# A minibinder against a DUF3788 family protein

Target, a DUF3788 family protein: MKSEDPTKLITGLINFIRFAYSPEEKTKESKEGEKTIFFRKGGKSLCYIETKNGVYTVTVVIGASLNEKVQQADISLKAKDIFKKAKQFHDGKWLFFEIKTNRDIDDVKSLLAIKRPLRKK

Starting design, a 71-residue minibinder: QEVLSKEEFIDILKYEAQKAAHEKGEDSVRIEDKDGNEYYYYASGGEEKAVESPDEVTDEELDAALNELLN

The two are predicted to dock like this:
């Protein structure tokens, strides 16, 4: 079963984020070994990546001004369902994605590109 | 001992509050200080009264704030 190793998936995502966005990073680690990377760019959160008991969760906050773009995005039904069910807070919808497959990575990348469009290389 | 900027401290608190609310299926995480003042991080419909943060926060201060938030 290729590309289903969550550790390899999340490592690849982290490397992509660093390469594509050159973000500011802060890492917090709990005494229980939970680790969260806080990625920021331009004074705003880009995403959060948590490692807990071998489970990787990526959190993306989508501001209300971007709701229509997300609704029209070519992302998985899983990602659209997460977006639909998320509560609308003042700073946006907080979308939590447990990373299990390449599809999950593709969905996260698509959402990041909506928040901060990539330049062609 | 590493110190955190105010922005980093607030970012961590926001994330932990939202994660806790998500896990509980709630709209917000309510925090009360010792005087009974209520604070909502990213609460919908509630007035937020944030505790003032110093310009720099130690890991010990962060852990204390997170412990208060998550209890």
């Amino acid at each position: 079963m290729k590309s289903e190793d969550p550790t390899k998936l999340i490592t690849g995502l982290i490397n992509f984020i660093r390469f594509a966005y050159s973000p500011e990073e802060k890492t917090k680690e709990s005494k229980e070994g939970e680790k969260t990377i806080f990625f920021r760019k331009g004074g705003k959160s880009l995403c959060y990546i948590e490692t807990k008991n071998g489970v990787y969760t990526v959190t993306v906050v989508i501001g209300a001004s971007l709701n229509e773009k997300v609704q029209q995005a070519d992302i998985s039904l899983k990602a659209k369902d997460i977006f639909k069910k998320a509560k609308q807070f003042h700073d946006g919808k907080w979308l939590f994605f447990e990373i299990k497959t390449n599809r999950d990575i593709d969905d996260v990348k698509s959402l990041l590109a909506i928040k901060r469009p990539l330049r062609k290389k | 001992q590493e110190v955190l900027s105010k922005e980093e401290f607030i970012d961590i608190l926001k994330y932990e509050a939202q994660k806790a609310a998500h896990e509980k299926g709630e709209d917000s995480v309510r925090i009360e200080d010792k005087d009974g003042n209520e604070y909502y991080y990213y609460a919908s419909g509630g007035e937020e009264k944030a505790v003032e943060s110093p310009d720099e926060v130690t890991d010990e201060e962060l852990d204390a704030a997170l412990n208060e938030l998550l209890n």

The site lay mostly on the target's strands, where aromatic Phe38, Tyr48, Trp94 and Phe96 accompanied charged Lys26, Lys28, Arg40 and Glu50. Target loops added Lys87, Phe89 and Asp91. The binder laid its first helix across this surface, while its N-terminus and second helix met target Lys26 and Lys28, respectively. All structures and binding outcomes here were computed, and none was measured.

## The first helix and the N-terminus

The first design combined H22L and L66D. Binder His22, in the first helix, had rested against target Phe96, while Leu66, in the second, had grazed target Lys28. With the starting design as the baseline, the pair sharply lowered predicted affinity. No reliable pose emerged, so losing the histidine ring could not be weighed against placing a charge at a hydrophobic position.

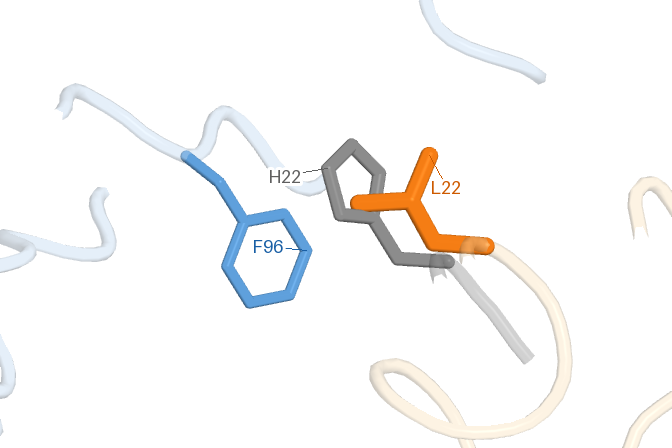
H22L beside target Phe96, with the old side chain gray, the new one orange and the target's residues blue. The close-ups each come from a single predicted structure, whose polar contacts are dashed; only those that persist from model to model count as bonds in the text.

H22L was next paired with D11Q. Binder Asp11, also in the first helix, had formed a salt bridge with target Arg40 and a hydrogen bond to target Tyr48. The complex was predicted to be far less tight than the starting one, and its geometry was uncertain. H22L was a common suspect in both losses, but was never tested alone.

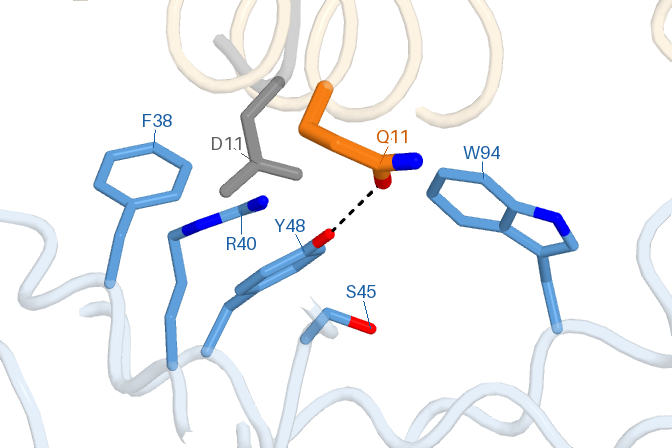
D11Q among target Phe38, Arg40, Tyr48 and Trp94.

E2Q neutralized a binder loop residue that had formed a salt bridge with target Lys26. Given this change, the binder was expected to bind about as well as before, and the starting design remained the working design. Gln2 still lay against that lysine, suggesting that the charge pair added little.

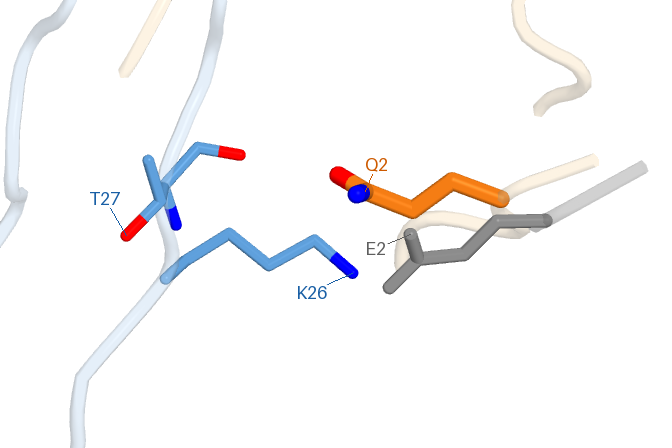
E2Q near target Lys26 and Thr27.

L4F enlarged a residue in the binder's first strand that contacted target Lys26, and E7D shortened one in the first helix that had no steady partner. Relative to the working design, they raised predicted affinity and were kept. Phe4 stayed against target Lys26, and Asp7 just reached target Arg40. The lysine also gained a hydrogen bond to the backbone of binder Val3 and lost its salt bridge to binder Glu2. This rearrangement may have helped, though neither change could be credited separately.

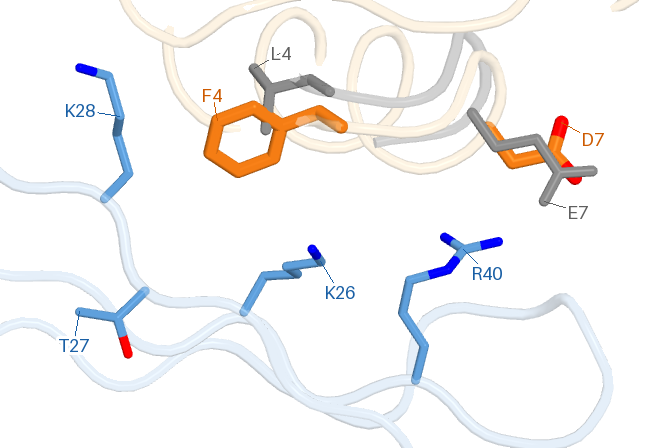
L4F and E7D with target Lys26, Thr27, Lys28 and Arg40.

E2Q then returned alongside S53V. Binder Glu2 now only brushed target Thr27, and Ser53, in another binder loop, made no lasting target contact. The modelled complex was tighter than that of the working design, and both changes were carried forward. Gln2 hydrogen-bonded to the backbone of target Thr27, binder Asp7 gained a salt bridge with target Arg40, and Val53 stayed off the interface. Since E2Q had earlier been neutral, either its new surroundings or an indirect effect of Val53 probably mattered.

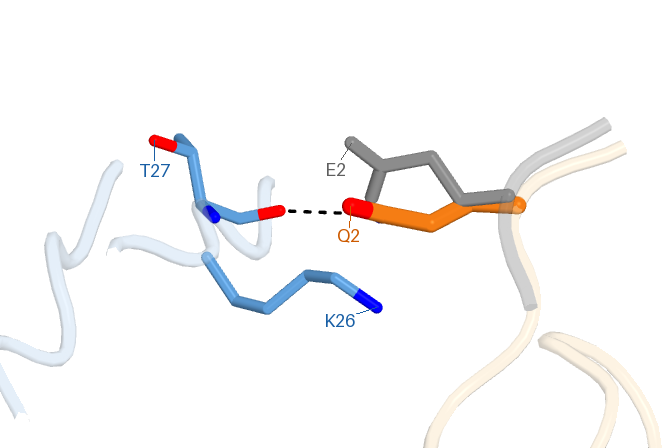
E2Q beside target Lys26 and Thr27.

## Around target Phe38, Lys28 and Lys26

I12N and L62W altered both binder helices, where Ile12 had contacted target Phe38 and Leu62 target Lys28. With these changes, the binder was expected to bind much worse. Both new residues kept those partners, but binder Asp7 lost its salt bridge and the contacts of binder Asp11 were rearranged. A polar amide may have suited the phenyl ring poorly, or the tryptophan may have been too bulky.

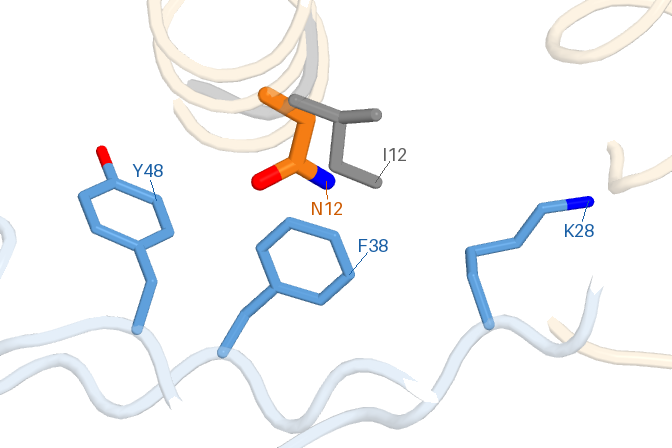
I12N among target Lys28, Phe38 and Tyr48.

V3Q replaced the binder strand residue whose backbone bonded to target Lys26. Against the working design, it lowered predicted affinity. The backbone bond survived, but salt bridges from binder Asp7 to target Arg40 and binder Glu23 to target Lys52 disappeared. Valine favors extended strands, so it may have helped by shaping the backbone.

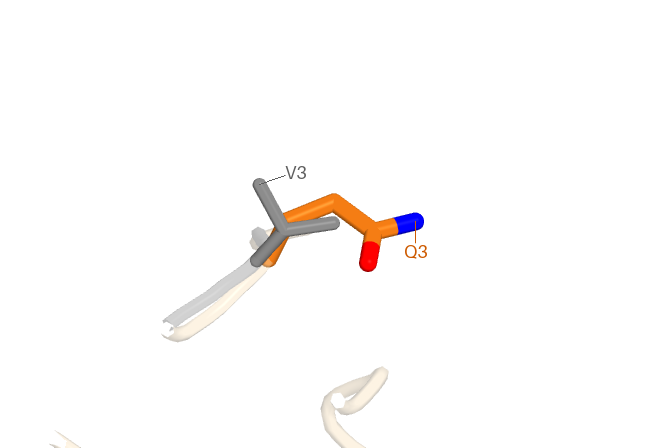
V3Q, with no target residue close enough to be drawn.

## The aromatic patch and the target loops

Q2E, Y15H and L62K came together. Binder Gln2 had bonded to target Thr27, Leu62 had met target Lys28, and Tyr15, in the first helix, had nestled among target Thr36, Phe38, Tyr48, Thr59 and Trp94. The complex was computed to be much less tight than that of the working design. Glu2 regained its salt bridge to target Lys26, but His15 no longer reached target Thr36 and Lys62 scarcely met target Lys28. The smaller ring or the neighboring positive charges could have outweighed the salt bridges gained.

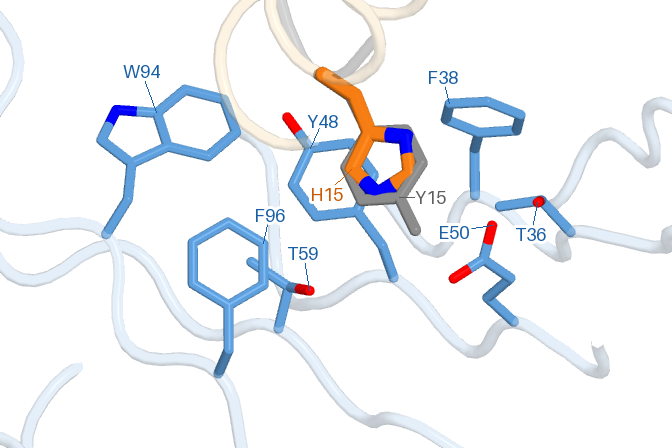
Y15H amid target Thr36, Phe38, Tyr48, Thr59 and Trp94.

Another design joined D11W, Y15V and S28M. Binder Asp11 had engaged target Arg40 and Tyr48, Tyr15 had covered the aromatic patch, and Ser28, in the binder's second strand, had touched target Phe89. So altered, the binder was predicted to bind far worse. It could not be placed with confidence. Valine's inability to cover a tyrosine's area was one plausible cause, and crowding by Trp11 another.

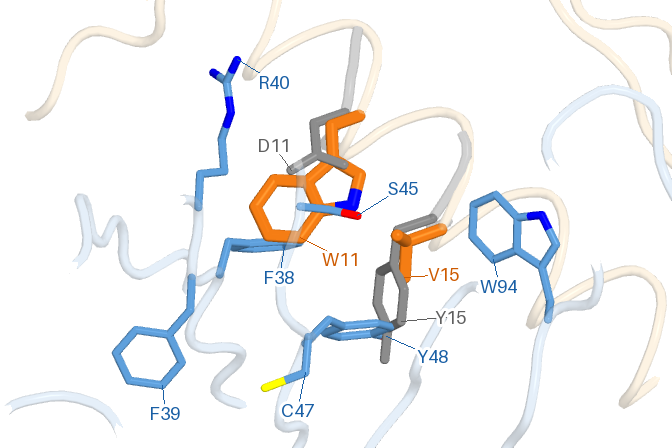
D11W and Y15V near target Phe38, Arg40, Tyr48 and Trp94.

E8T and A21I, in the first helix, were combined with D27G in the following loop. Binder Glu8 and Asp27 had formed salt bridges with target Lys26 and Lys87, respectively, while Ala21 had lacked a steady partner. Compared with the working design, the set raised predicted affinity and was retained. Thr8 still contacted target Lys26, and Ile21 settled against target Phe89, which Gly27 grazed. Binder Lys14 gained a salt bridge to target Asp91 and binder Tyr15 a hydrogen bond to target Glu50, although binder Asp11 lost its bond to target Tyr48. The new contacts together may have more than repaid those given up.

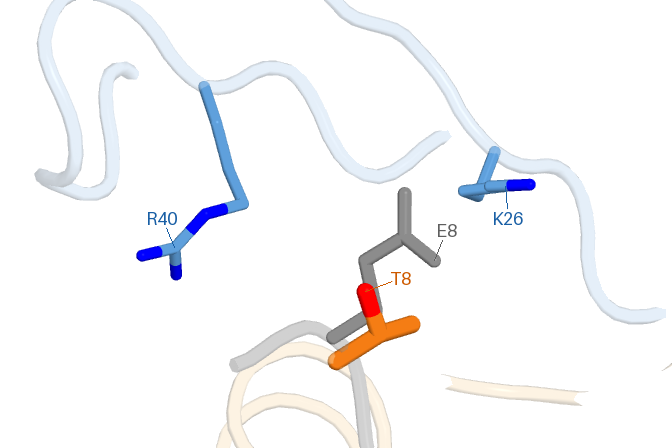
E8T with target Lys26 and Arg40.

## The second helix

L62Y alone replaced the binder leucine lying against target Lys28. The predicted complex was far less tight than that of the working design. Tyr62 touched the same lysine, so the contacts did not explain the loss. Taken with the designs containing tryptophan or lysine here, it suggested a preference for a medium-sized aliphatic side chain.

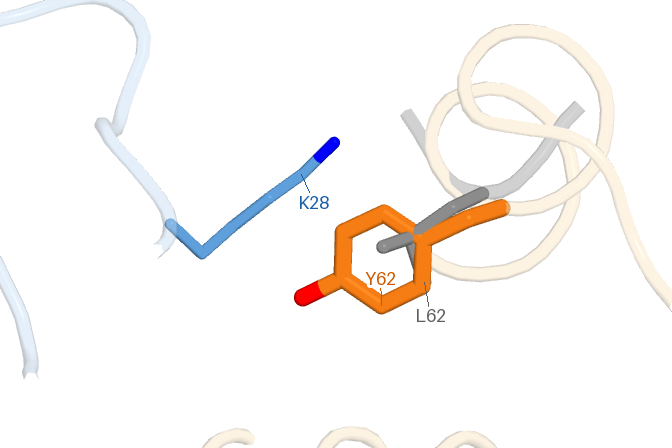
L62Y beside target Lys28.

D63H changed the adjacent binder residue, which had formed a salt bridge with target Lys28. Given histidine, the binder was expected to bind much worse. His63 found no steady partner, and binder Lys19 lost contact with target Phe96. The carboxylate had probably helped anchor the second helix, making this charge pair more valuable than the one at binder position 2.

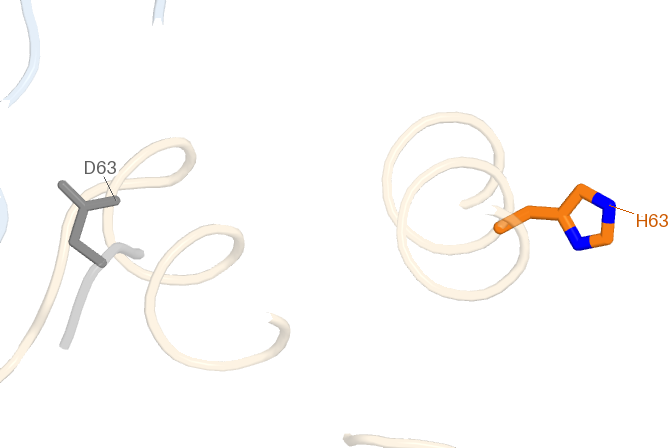
D63H, with the old binder laid onto the new pose and no target residue near enough to be drawn.

## Along the first helix

D7V and Q18N were made together. Binder Asp7 had lain against target Arg40, and Gln18 had spanned target Phe89 and Trp94. With the working design as the baseline, the pair lowered predicted affinity. Val7 kept its partner, but Asn18 reached only the tryptophan. Being a methylene shorter may have cost it useful packing, though D7V could also have contributed.

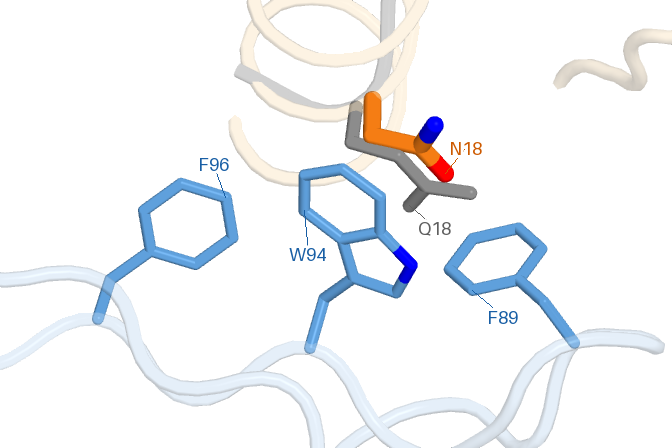
Q18N among target Phe89, Trp94 and Phe96.

D11I exchanged the binder aspartate paired with target Arg40 for a branched hydrocarbon. The modelled complex was tighter than before, and this became the working design. Ile11 lay against both Arg40 and Phe38 of the target. The added nonpolar contact apparently outweighed losing the salt bridge and the hydrogen bond from binder Tyr15 to target Glu50.

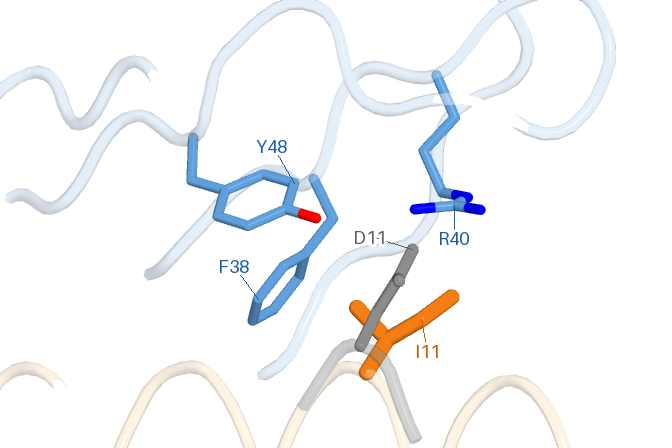
D11I with target Phe38, Arg40 and Tyr48.

I11Y, K14R and G27Q followed. Binder Ile11 had contacted target Phe38 and Arg40, Lys14 had leaned on target Trp94, and Gly27 had skimmed target Lys87 and Phe89. With this set, the binder was predicted to bind far worse. Tyr11 and Arg14 kept those partners, Arg14 added a salt bridge to target Asp91, and Gln27 brushed only target Lys87. However, the pose shifted and binder Ile12 left target Lys28, perhaps because the larger side chains disturbed the seating of the helix.

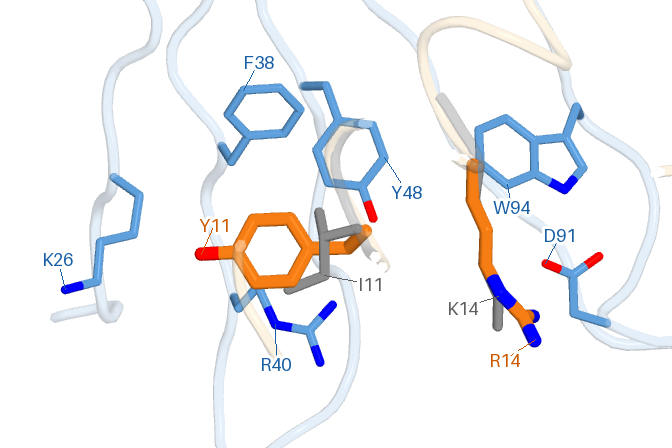
I11Y and K14R near target Phe38, Arg40, Asp91 and Trp94.

Y15H and H22V changed the binder rings that had met the aromatic patch and target Phe96, respectively. The complex was computed to be much less tight than that of the working design. No dependable pose was available to show why, but every design that altered either residue had fared similarly, consistent with both rings supplying useful packing.

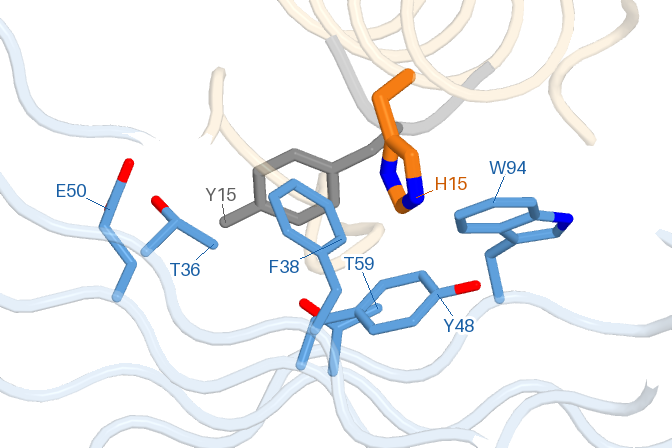
Y15H, with the variant laid onto the earlier design's pose, near target Thr36, Phe38, Tyr48 and Trp94.

K19N was combined with E26A and L66V. Binder Lys19 had paired with target Glu50 and lain against target Phe96, whereas loop residue Glu26 and second-helix Leu66 had only grazed target Lys87 and Lys28. Relative to the working design, the changes greatly lowered predicted affinity. The binder's placement was uncertain. Asparagine lacks lysine's charge and reach, making K19N a plausible but unisolated cause.

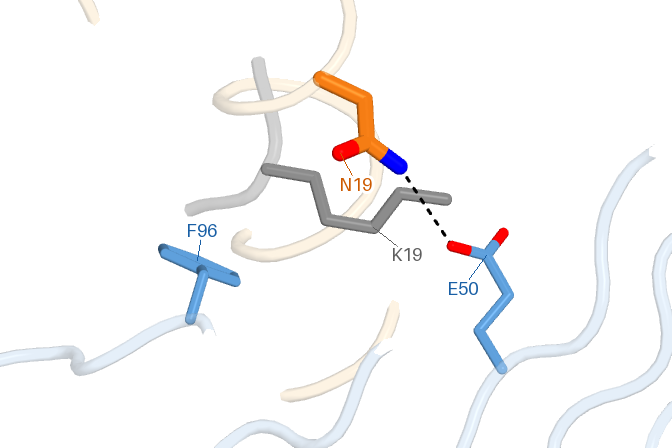
K19N beside target Glu50 and Phe96.

## The interface as a whole

The best design carried E2Q, L4F, E7D, E8T, D11I, A21I, D27G and S53V. Its interface was confidently modelled, and it was predicted to bind far better than the starting design.

Its sequence: QQVFSKDTFIIILKYEAQKAIHEKGEGSVRIEDKDGNEYYYYASGGEEKAVEVPDEVTDEELDAALNELLN

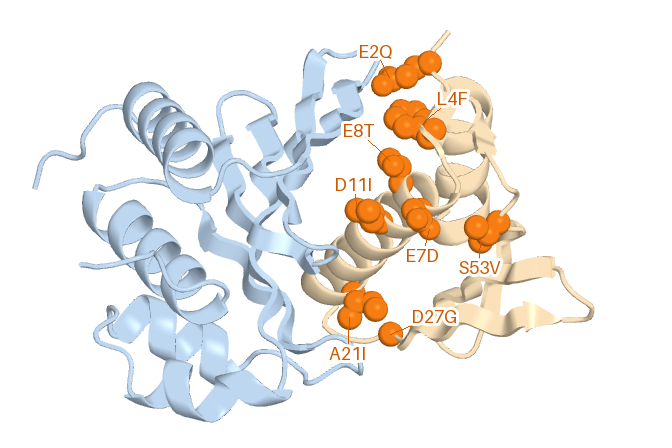
The whole final complex, with the target pale blue, the binder pale orange and side chains that differ from the start as orange spheres.

The predictions favored a first helix that covered the target's aromatic surface. This meant branched aliphatic residues at binder positions 11 and 12 against target Phe38 and at 21 against target Phe89, tyrosine at 15 across the patch, and histidine at 22 on target Phe96. The long side chains of binder Lys14, Gln18 and Lys19 also lay against target rings, with Lys19 complementing target Glu50. Single changes gave the clearest support to binder Ile11, to Val3 in the strand, and to Leu62 and Asp63 around target Lys28; the other preferences rested on combined changes.

The predictions disfavored aromatic bulk at binder position 62 and loss of the acid at 63. Less certainly, they also disfavored large rings at 11, a polar residue at 12, smaller side chains at 15, 18 or 19, and removal of the ring at 22. Salt bridges from binder positions 2, 8, 11 and 27 could be given up, so the computed preference was for well-fitted packing supported by selected charge pairs.